Fitting a nanobody to ribosomal protein L18e

The site on 50S ribosomal protein L18e, from a Nitrososphaeria archaeon, posed a mixed chemical problem. Charged side chains lay among hydroxyl groups, hydrophobic patches and a glycine loop with little to offer but backbone. A binder had to cover this surface while compensating polar groups for the water they lost. All structures and effects described here were computed, not determined by experiment.

The target sequence was: MQSGVRKMRRKMEKYRHLIRTVSRLSKEENFWEVIANNLQTPRRRRRVVNLYELNRLTSPNDRVIVLGKLLGTGVLKHPLTIVAFDFSSKSYQKVKSIGGTPIFLEDFIKTKPSISGFKIIG

The starting binder, a 118-residue nanobody, was: QVQLVESGGGLVQAGGSLRLSCAASGSTFSIDTMGWYRQAPGKERELVAAISIEIGGTYYADSVKGRFTISRDNAKNTVYLQMNSLKPEDTAVYYCAADLKYTAKRYWGQGTQVTVSS

Co-folded model of the target and the binder:
């Protein structure tokens, strides 16, 4: 019980840091503003993105940003470059098993990346 | 940061085989996925095959399934594309690509020409 509360607090602190970083980037590009707004909205937990939905909305080798946690339900039949706030263990492995590249948003922003050509999902 | 060098292209008769190689150098620890793309004159570059470096998961385009096999030599940071039962429509410049673990950056080789004559 207390271990779970402590783990939740650390996750919330990491999340707040991510929001601050993305908000700073949004002053330079409108695209990051969309991401920052979705990081802060309570409704993002209502929209669960899974592999079935992702597979239907994408083509091989697409670059996508998932606004939330990617869950492993469904099948992904082609590789994608996927930036997500989080991945379930199953979704991460399934993306790799088809030759895709899963990337956590917190790692992605450290390299000051270009976001040209990305689709936003979620 | 990553350099890719392709080899193994050439001229071959329909029904023949070729084996392409792509050697990676530089920051190879950062590579998550390697793949082969091809581009015929007047067409868009298309993904042909891909392999996850960590777990070995593979992908093949429908047009090459059963004829092409992607593989990796872990010790040499090299990927291969074995191309069997080649058809004239396989004629293209073939490019090796590497996708990095933490960024959406993709590195490309210079390409190697494959020409399949009837």
């Amino acid at each position: 019980m207390q271990s779970g509360v402590r783990k939740m607090r650390r996750k919330m602190e990491k999340y707040r840091h991510l929001i601050r970083t993305v908000s700073r980037l949004s002053k330079e590009e409108n695209f990051w503003e969309v991401i920052a707004n979705n990081l802060q909205t309570p409704r993002r937990r209502r929209r669960v993105v899974n592999l079935y939905e992702l597979n239907r909305l994408t083509s091989p080798n697409d670059r996508v940003i998932v606004l939330g946690k990617l869950l492993g339900t469904g099948v992904l039949k082609h590789p994608l470059t996927i930036v997500a706030f989080d991945f379930s263990s199953k979704s991460y492995q399934k993306v790799k098993s088809i030759g895709g590249t899963p990337i956590f948003l917190e790692d992605f922003i450290k390299t000051k990346p270009s976001i040209s050509g990305f689709k936003i999902i979620g | 940061q990553v350099q890719l060098v392709e080899s193994g292209g050439g001229l071959v008769q329909a029904g023949g085989s070729l084996r392409l190689s792509c050697a990676a150098s530089g920051s190879t620890f950062s590579i998550d996925t390697m793949g082969w793309y091809r581009q015929a004159p007047g067409k868009e570059r298309e993904l042909v095959a891909a392999i996850s470096i960590e777990i070995g998961g593979t992908y093949y385009a429908d047009s090459v399934k059963g004829r092409f096999t992607i593989s990796r030599d872990n010790a040499k940071n090299t990927v291969y594309l074995q191309m069997n039962s080649l058809k004239p429509e396989d004629t293209a410049v073939y490019y090796c690509a590497a996708d990095l673990k933490y960024t959406a950056k993709r590195y490309w080789g210079q390409g190697t020409q494959v020409t399949v004559s009837s």

Numbering ran sequentially along each chain, without an antibody scheme. Each variant was made from and compared with the best design so far, called the reference. Initially, the binder's CDR1 and CDR2 loops met the target around Lys96 to Thr101, its framework touched Asn61 and Pro79, and CDR3 reached Arg63, Asp107, Thr111 and Phe118.

The first variant, Leu100 to Asp in CDR3, was a large predicted regression. The leucine had only grazed target Thr101, yet with aspartate no reliable binding arrangement emerged. So small a contact did not explain the loss; perhaps a charge was poorly tolerated within the loop.

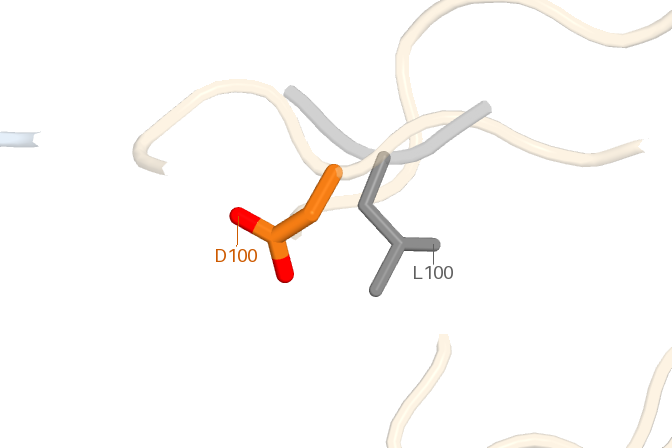
Leu100 to Asp, with no target residue near enough to draw; in close-ups the old side chain is gray, the new one orange and target residues blue. Throughout, dashed lines are the polar contacts of just the one model drawn; the text counts only contacts that most of the models share.

After Leu100 to Thr, the binder was predicted to bind more loosely. Threonine brushed target Thr101 as leucine had, but binder Ile55 lost its packing against target Ser97. Leucine's hydrophobic bulk may have supported the binder's own shape.

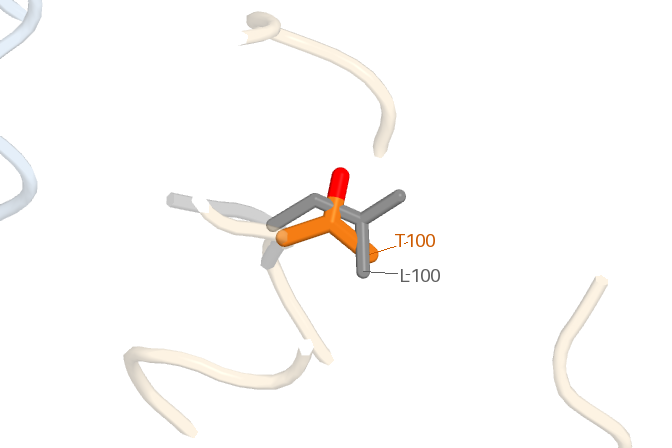
Leu100 to Thr, with no target residue near enough to draw.

Introducing Thr33 to Ser in CDR1, Ile55 to Asp in CDR2 and Lys105 to Arg in CDR3 sharply lowered predicted binding. Thr33 had hydrogen-bonded to target Thr101 and the backbone of Gly99 and Gly100, Ile55 had rested on target Lys96 and Ser97, and Lys105 had barely reached target Arg63. The variant could not be placed with confidence. Putting a charge on a packing surface was one possible cause, but the replacements could not be separated.

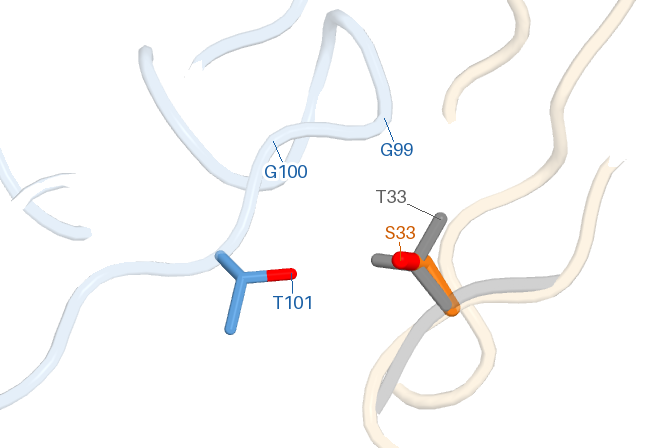
Thr33 to Ser, with the variant laid onto the earlier pose beside target Gly99, Gly100 and Thr101.

Ser52 to Pro in CDR2 appeared to impair modelled binding severely. Serine had lightly touched target Lys96 and Gly99, and the variant found no convincing pose. Proline restricts the backbone and lacks an amide hydrogen, so it may have distorted the loop.

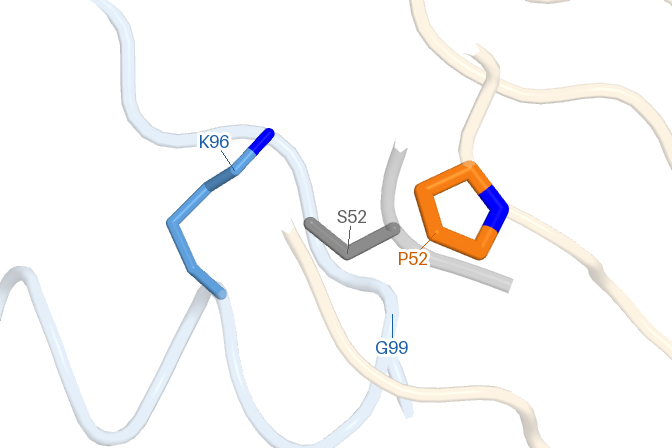
Ser52 to Pro, with target Lys96 and Gly99.

With Ala104 to Met in CDR3, predicted binding got much worse. Alanine had packed against target Phe118 while its backbone hydrogen-bonded to target Arg63. Methionine gave no dependable complex, suggesting too little room for a long side chain, even a hydrophobic one.

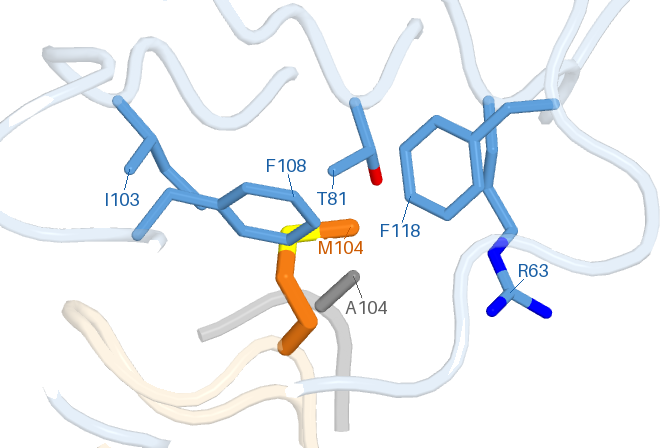
Ala104 to Met, with target Arg63, Thr81, Ile103, Phe108 and Phe118.

The variant combining Ile55 to Trp with Asp99 to Leu and Ala104 to Glu was predicted to bind far more weakly than the reference. Its position on the target was unresolved. It had enlarged the side chains facing target Lys96 and Phe118, and removed a CDR3 carboxylate that skimmed target Thr81 and Thr101. Crowding was plausible, though no single replacement could be blamed.

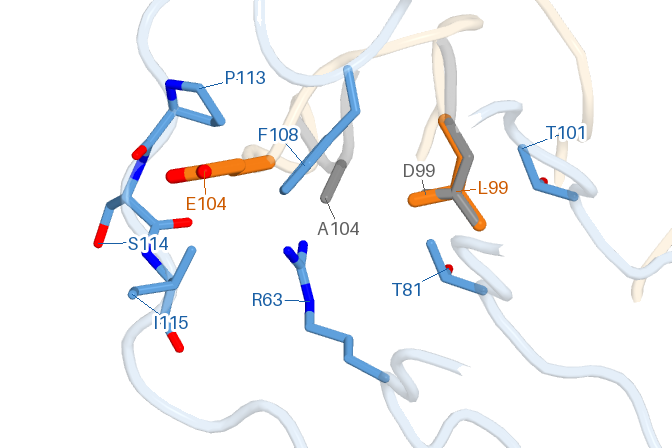
Ala104 to Glu and Asp99 to Leu, with the variant laid onto the earlier pose near target Arg63, Thr81, Thr101 and Phe108.

Asp32 to Lys in CDR1 was a major predicted step backward. Aspartate had formed a salt bridge with target Lys96 and both packed on and hydrogen-bonded to target Thr101. The lysine variant had no trustworthy pose, plausibly because it brought two positive charges together.

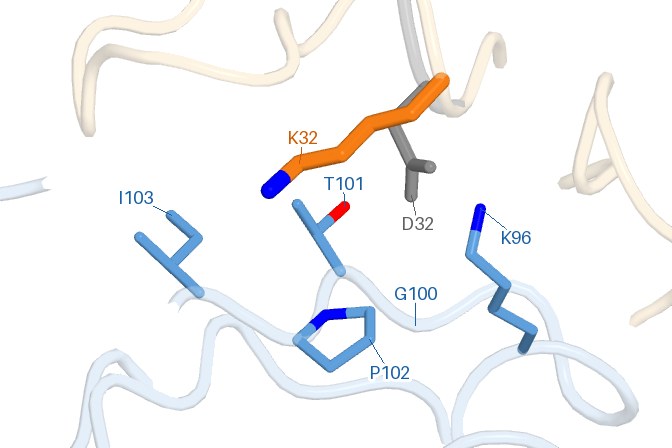
Asp32 to Lys, with the variant laid onto the earlier pose near target Lys96, Gly100 and Thr101.

After Ser52 to Asn, the binder was expected to bind tighter, and this variant became the reference. Where serine had hardly touched the target, asparagine packed against Lys96 and hydrogen-bonded to the backbone of Gly100. Its longer reach and amide group seemed suited to a glycine loop, whose backbone is unusually accessible.

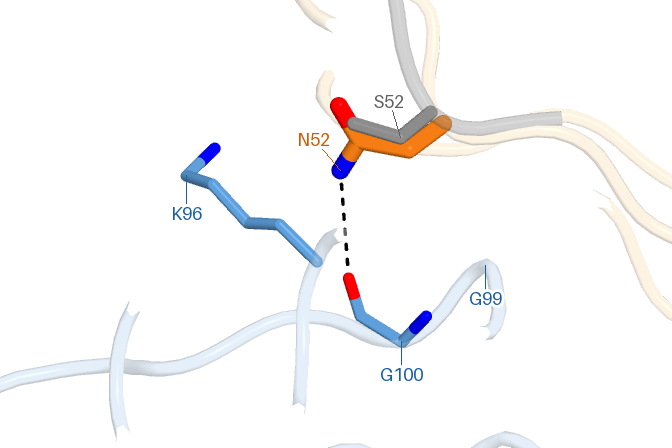
Ser52 to Asn, with target Lys96, Gly99 and Gly100.

Introducing Lys105 to Glu left predicted binding about the same, so the reference stood. Neither side chain kept a steady contact with the target, which probably explained why reversing this CDR3 charge mattered so little.

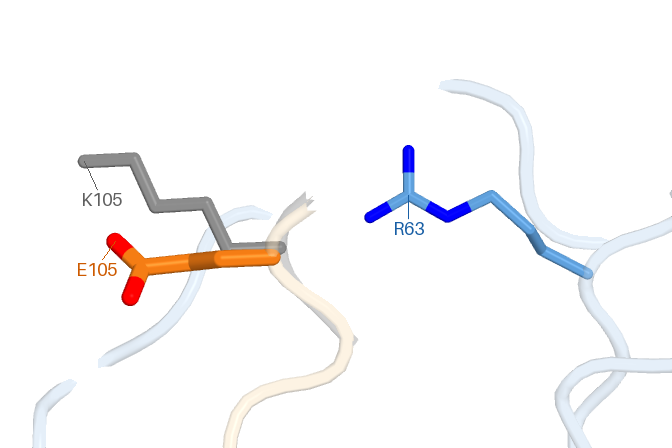
Lys105 to Glu, with target Arg63.

Lys101 to Met in CDR3 appeared to have little effect on computed binding and was not kept. Lysine had grazed target Thr101, Pro102 and Ile103, while methionine made no lasting contact. Neither the charge nor those light touches seemed important.

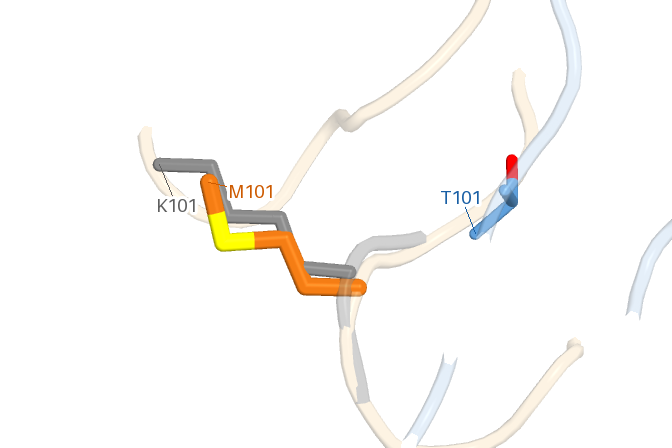
Lys101 to Met, with target Thr101.

As for Ala50 to Gly in CDR2, predicted binding stayed roughly where it was, as did the reference. Faint contacts with target Pro79 and Gly99 disappeared, and binder Thr33 traded its hydrogen bond to target Gly100 for packing there. The methyl group apparently contributed little.

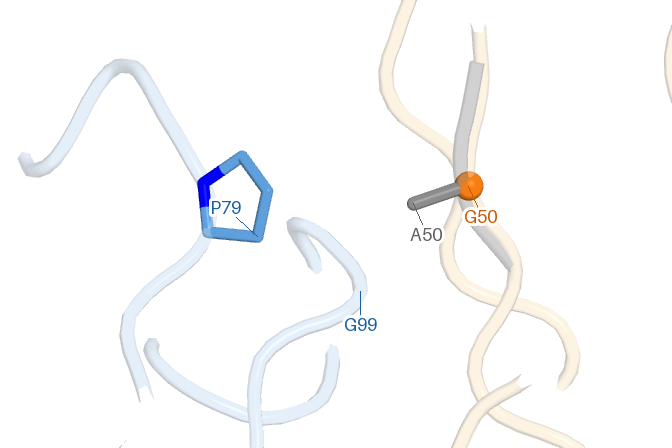
Ala50 to Gly, with target Pro79 and Gly99.

The variant carrying Thr33 to Ser alone was predicted to bind tighter than the reference and took its place. Serine kept the hydrogen bond to target Thr101 but lost the one to Gly100, while binder Ala104 gained packing against target Phe108. Removing a methyl group may have let the binder settle differently. A replacement from an unsuccessful combination had thus proved useful singly, albeit now alongside Asn52.

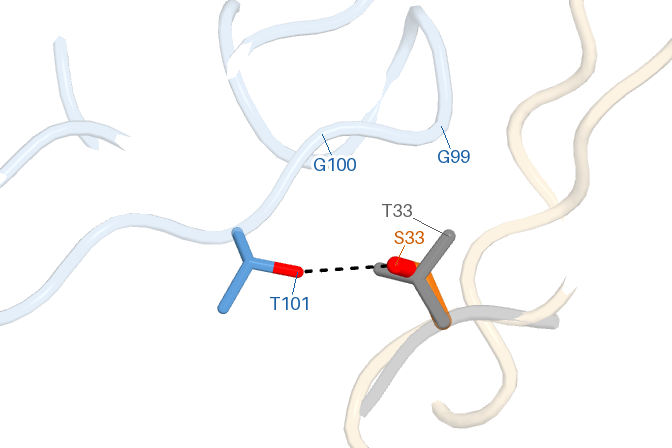
Thr33 to Ser, with target Gly99, Gly100 and Thr101.

Ser33 to Asp, Ile55 to Met and Ala104 to Ser together made a steep predicted regression. The old residues had bonded to target Thr101, covered Lys96 and Ser97, and packed on Phe108 and Phe118, respectively. No credible complex remained. Polar groups beside the phenylalanines or a charge near Thr101 could have been costly, but neither was isolated.

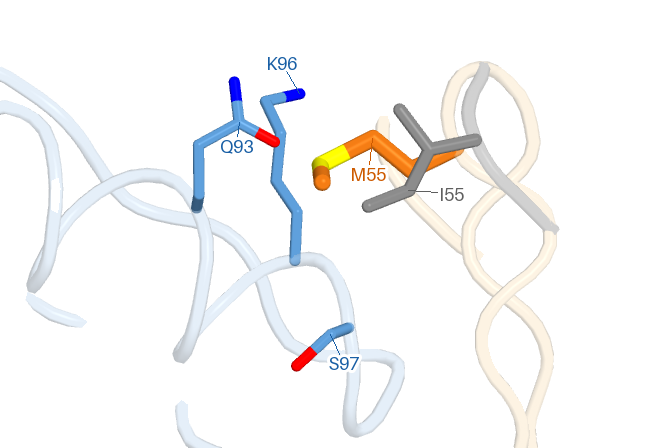
Ile55 to Met, with the variant laid onto the earlier pose near target Gln93, Lys96 and Ser97.

After Lys101 to Pro, the binder was predicted to bind much more loosely. Both residues barely met target Thr101 and Ile103, so contacts offered no explanation. Since methionine had been tolerated here, proline's constraint on the CDR3 backbone was the likelier cause.

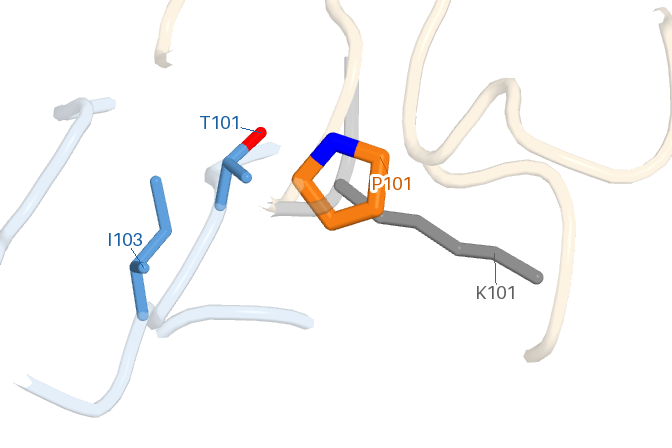
Lys101 to Pro, with target Thr101 and Ile103.

Introducing Ala104 to Gly left modelled binding essentially intact, and the reference was retained. Packing on target Phe108 and Phe118 vanished, but the backbone bonded to target Arg63 and binder Asp99 gained a hydrogen bond to target Thr81. These changes may have balanced, consistent with a position that accepted small residues.

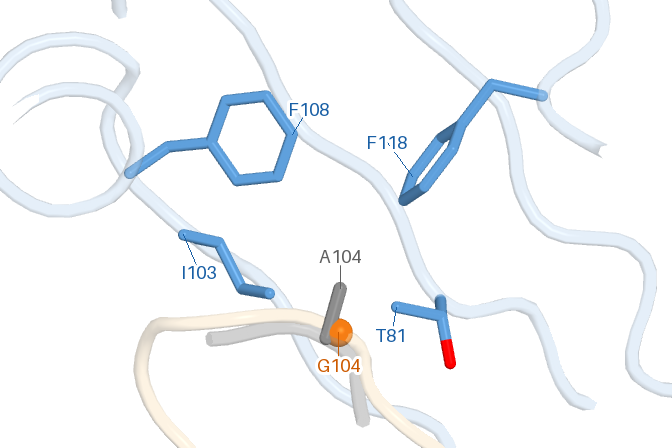
Ala104 to Gly, with target Thr81, Ile103, Phe108 and Phe118.

Asp32 to Pro, Gly57 to Glu and Leu100 to Gln jointly appeared to impair predicted binding greatly. Proline gave up the salt bridge to target Lys96, and glutamine made no steady contact. In CDR2, glutamate packed on target Ile98 and Gly99, which glycine had only brushed. Despite new hydrogen bonds elsewhere, binder Ser33 lost its bond to target Thr101, and framework Tyr37 and Leu47 lost packing on target Asn61 and Pro79. The binder may have shifted as a whole.

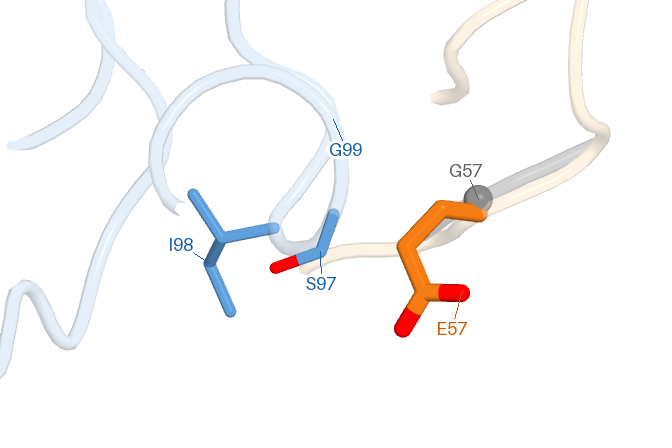
Gly57 to Glu, with the old binder laid onto the new pose near target Ser97, Ile98 and Gly99.

With Asp32 to Gly, Tyr102 to Leu and Thr103 to Ser, predicted binding got better, and all three were carried forward. Glycine surrendered the salt bridge to target Lys96 and the hydrogen bond to Thr101. The smaller CDR3 residues still packed on target Asp107 and Thr111, and binder Asp99 gained a hydrogen bond to target Thr81, although some packing was lost elsewhere. Trimming side chains may have eased the fit, but credit belonged only to the group. The salt bridge was evidently dispensable here, suggesting that lysine had done more harm than merely removing it.

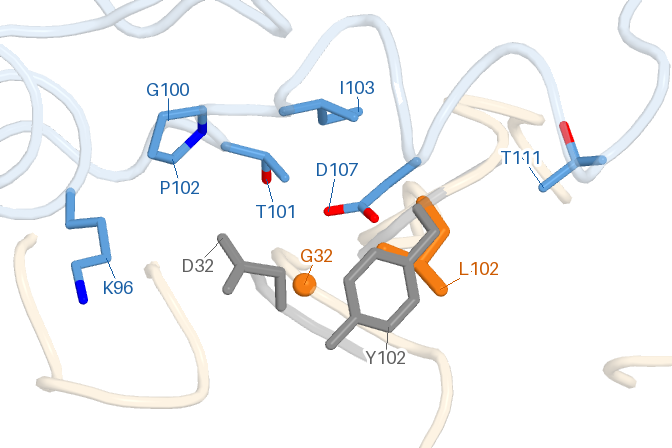
Tyr102 to Leu and Asp32 to Gly, with target Lys96, Thr101, Asp107 and Thr111.

The variant with Ile51 to Ala in CDR2, plus Ser103 to Met and Arg106 to Thr in CDR3, was predicted to bind far more weakly than the reference. Alanine still grazed target Gly99, and methionine still packed on target Thr111. Threonine exchanged a hydrogen bond to the target's Asn61 backbone for one to Arg63, removing a like-charge pairing. However, binder Leu47 lost packing on target Pro60 and Asn61, and binder Asp99 lost its bond to Thr81. These losses may have outweighed any electrostatic relief.

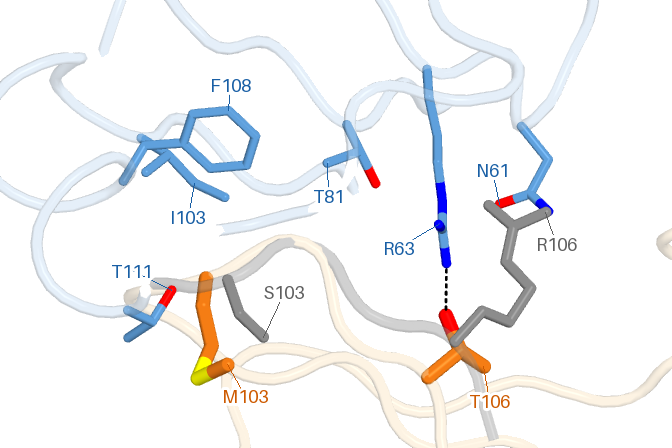
Arg106 to Thr and Ser103 to Met, with target Asn61, Arg63 and Thr111.

Ile55 to Val brought no appreciable predicted change and was not adopted. Both branched hydrophobic side chains packed on target Lys96, so isoleucine's extra carbon seemed unnecessary.

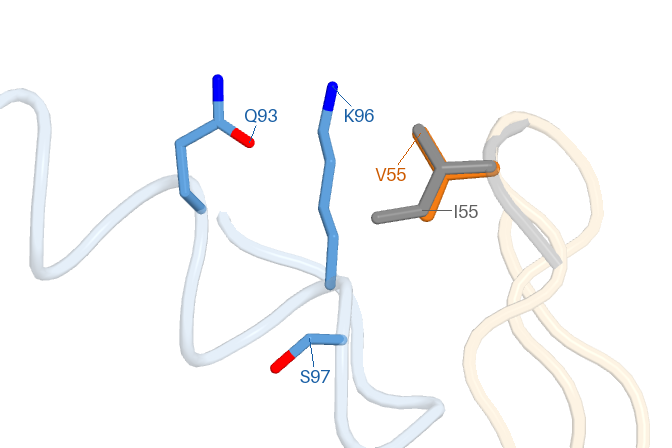
Ile55 to Val, with target Gln93, Lys96 and Ser97.

The best design therefore carried Asp32 to Gly, Thr33 to Ser, Ser52 to Asn, Tyr102 to Leu and Thr103 to Ser. It had a confidently modelled interface and was predicted to bind far better than the start.

Its sequence was: QVQLVESGGGLVQAGGSLRLSCAASGSTFSIGSMGWYRQAPGKERELVAAINIEIGGTYYADSVKGRFTISRDNAKNTVYLQMNSLKPEDTAVYYCAADLKLSAKRYWGQGTQVTVSS

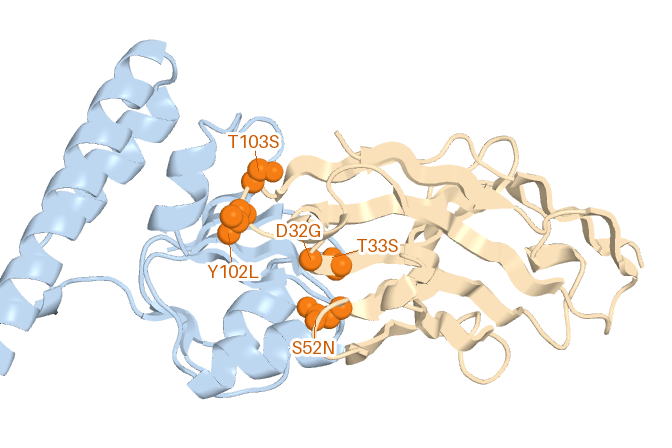
The whole final complex, with the target pale blue, the binder pale orange and side chains differing from the start as orange spheres.

Overall, the predictions favored compact polar groups along the target's glycine loop and adjoining strand: binder Asn52 for the Gly100 backbone and Ser33 for Thr101. Target Lys96 was held by the charge of binder Glu54 and a branched hydrophobic residue at position 55. Binder Tyr37, Leu47 and Tyr59 covered the target loops around Asn61 and Pro79, although neither they nor Glu54 were varied. In CDR3, the predictions favored keeping Leu100 and a very small residue at 104, with binder Asp99 bonding to target Thr81, Arg106 to Asn61, and Leu102 and Ser103 resting on Asp107 and Thr111. They disfavored proline at binder positions 52 and 101, lysine at 32, polar replacements at 100 and bulk at 104.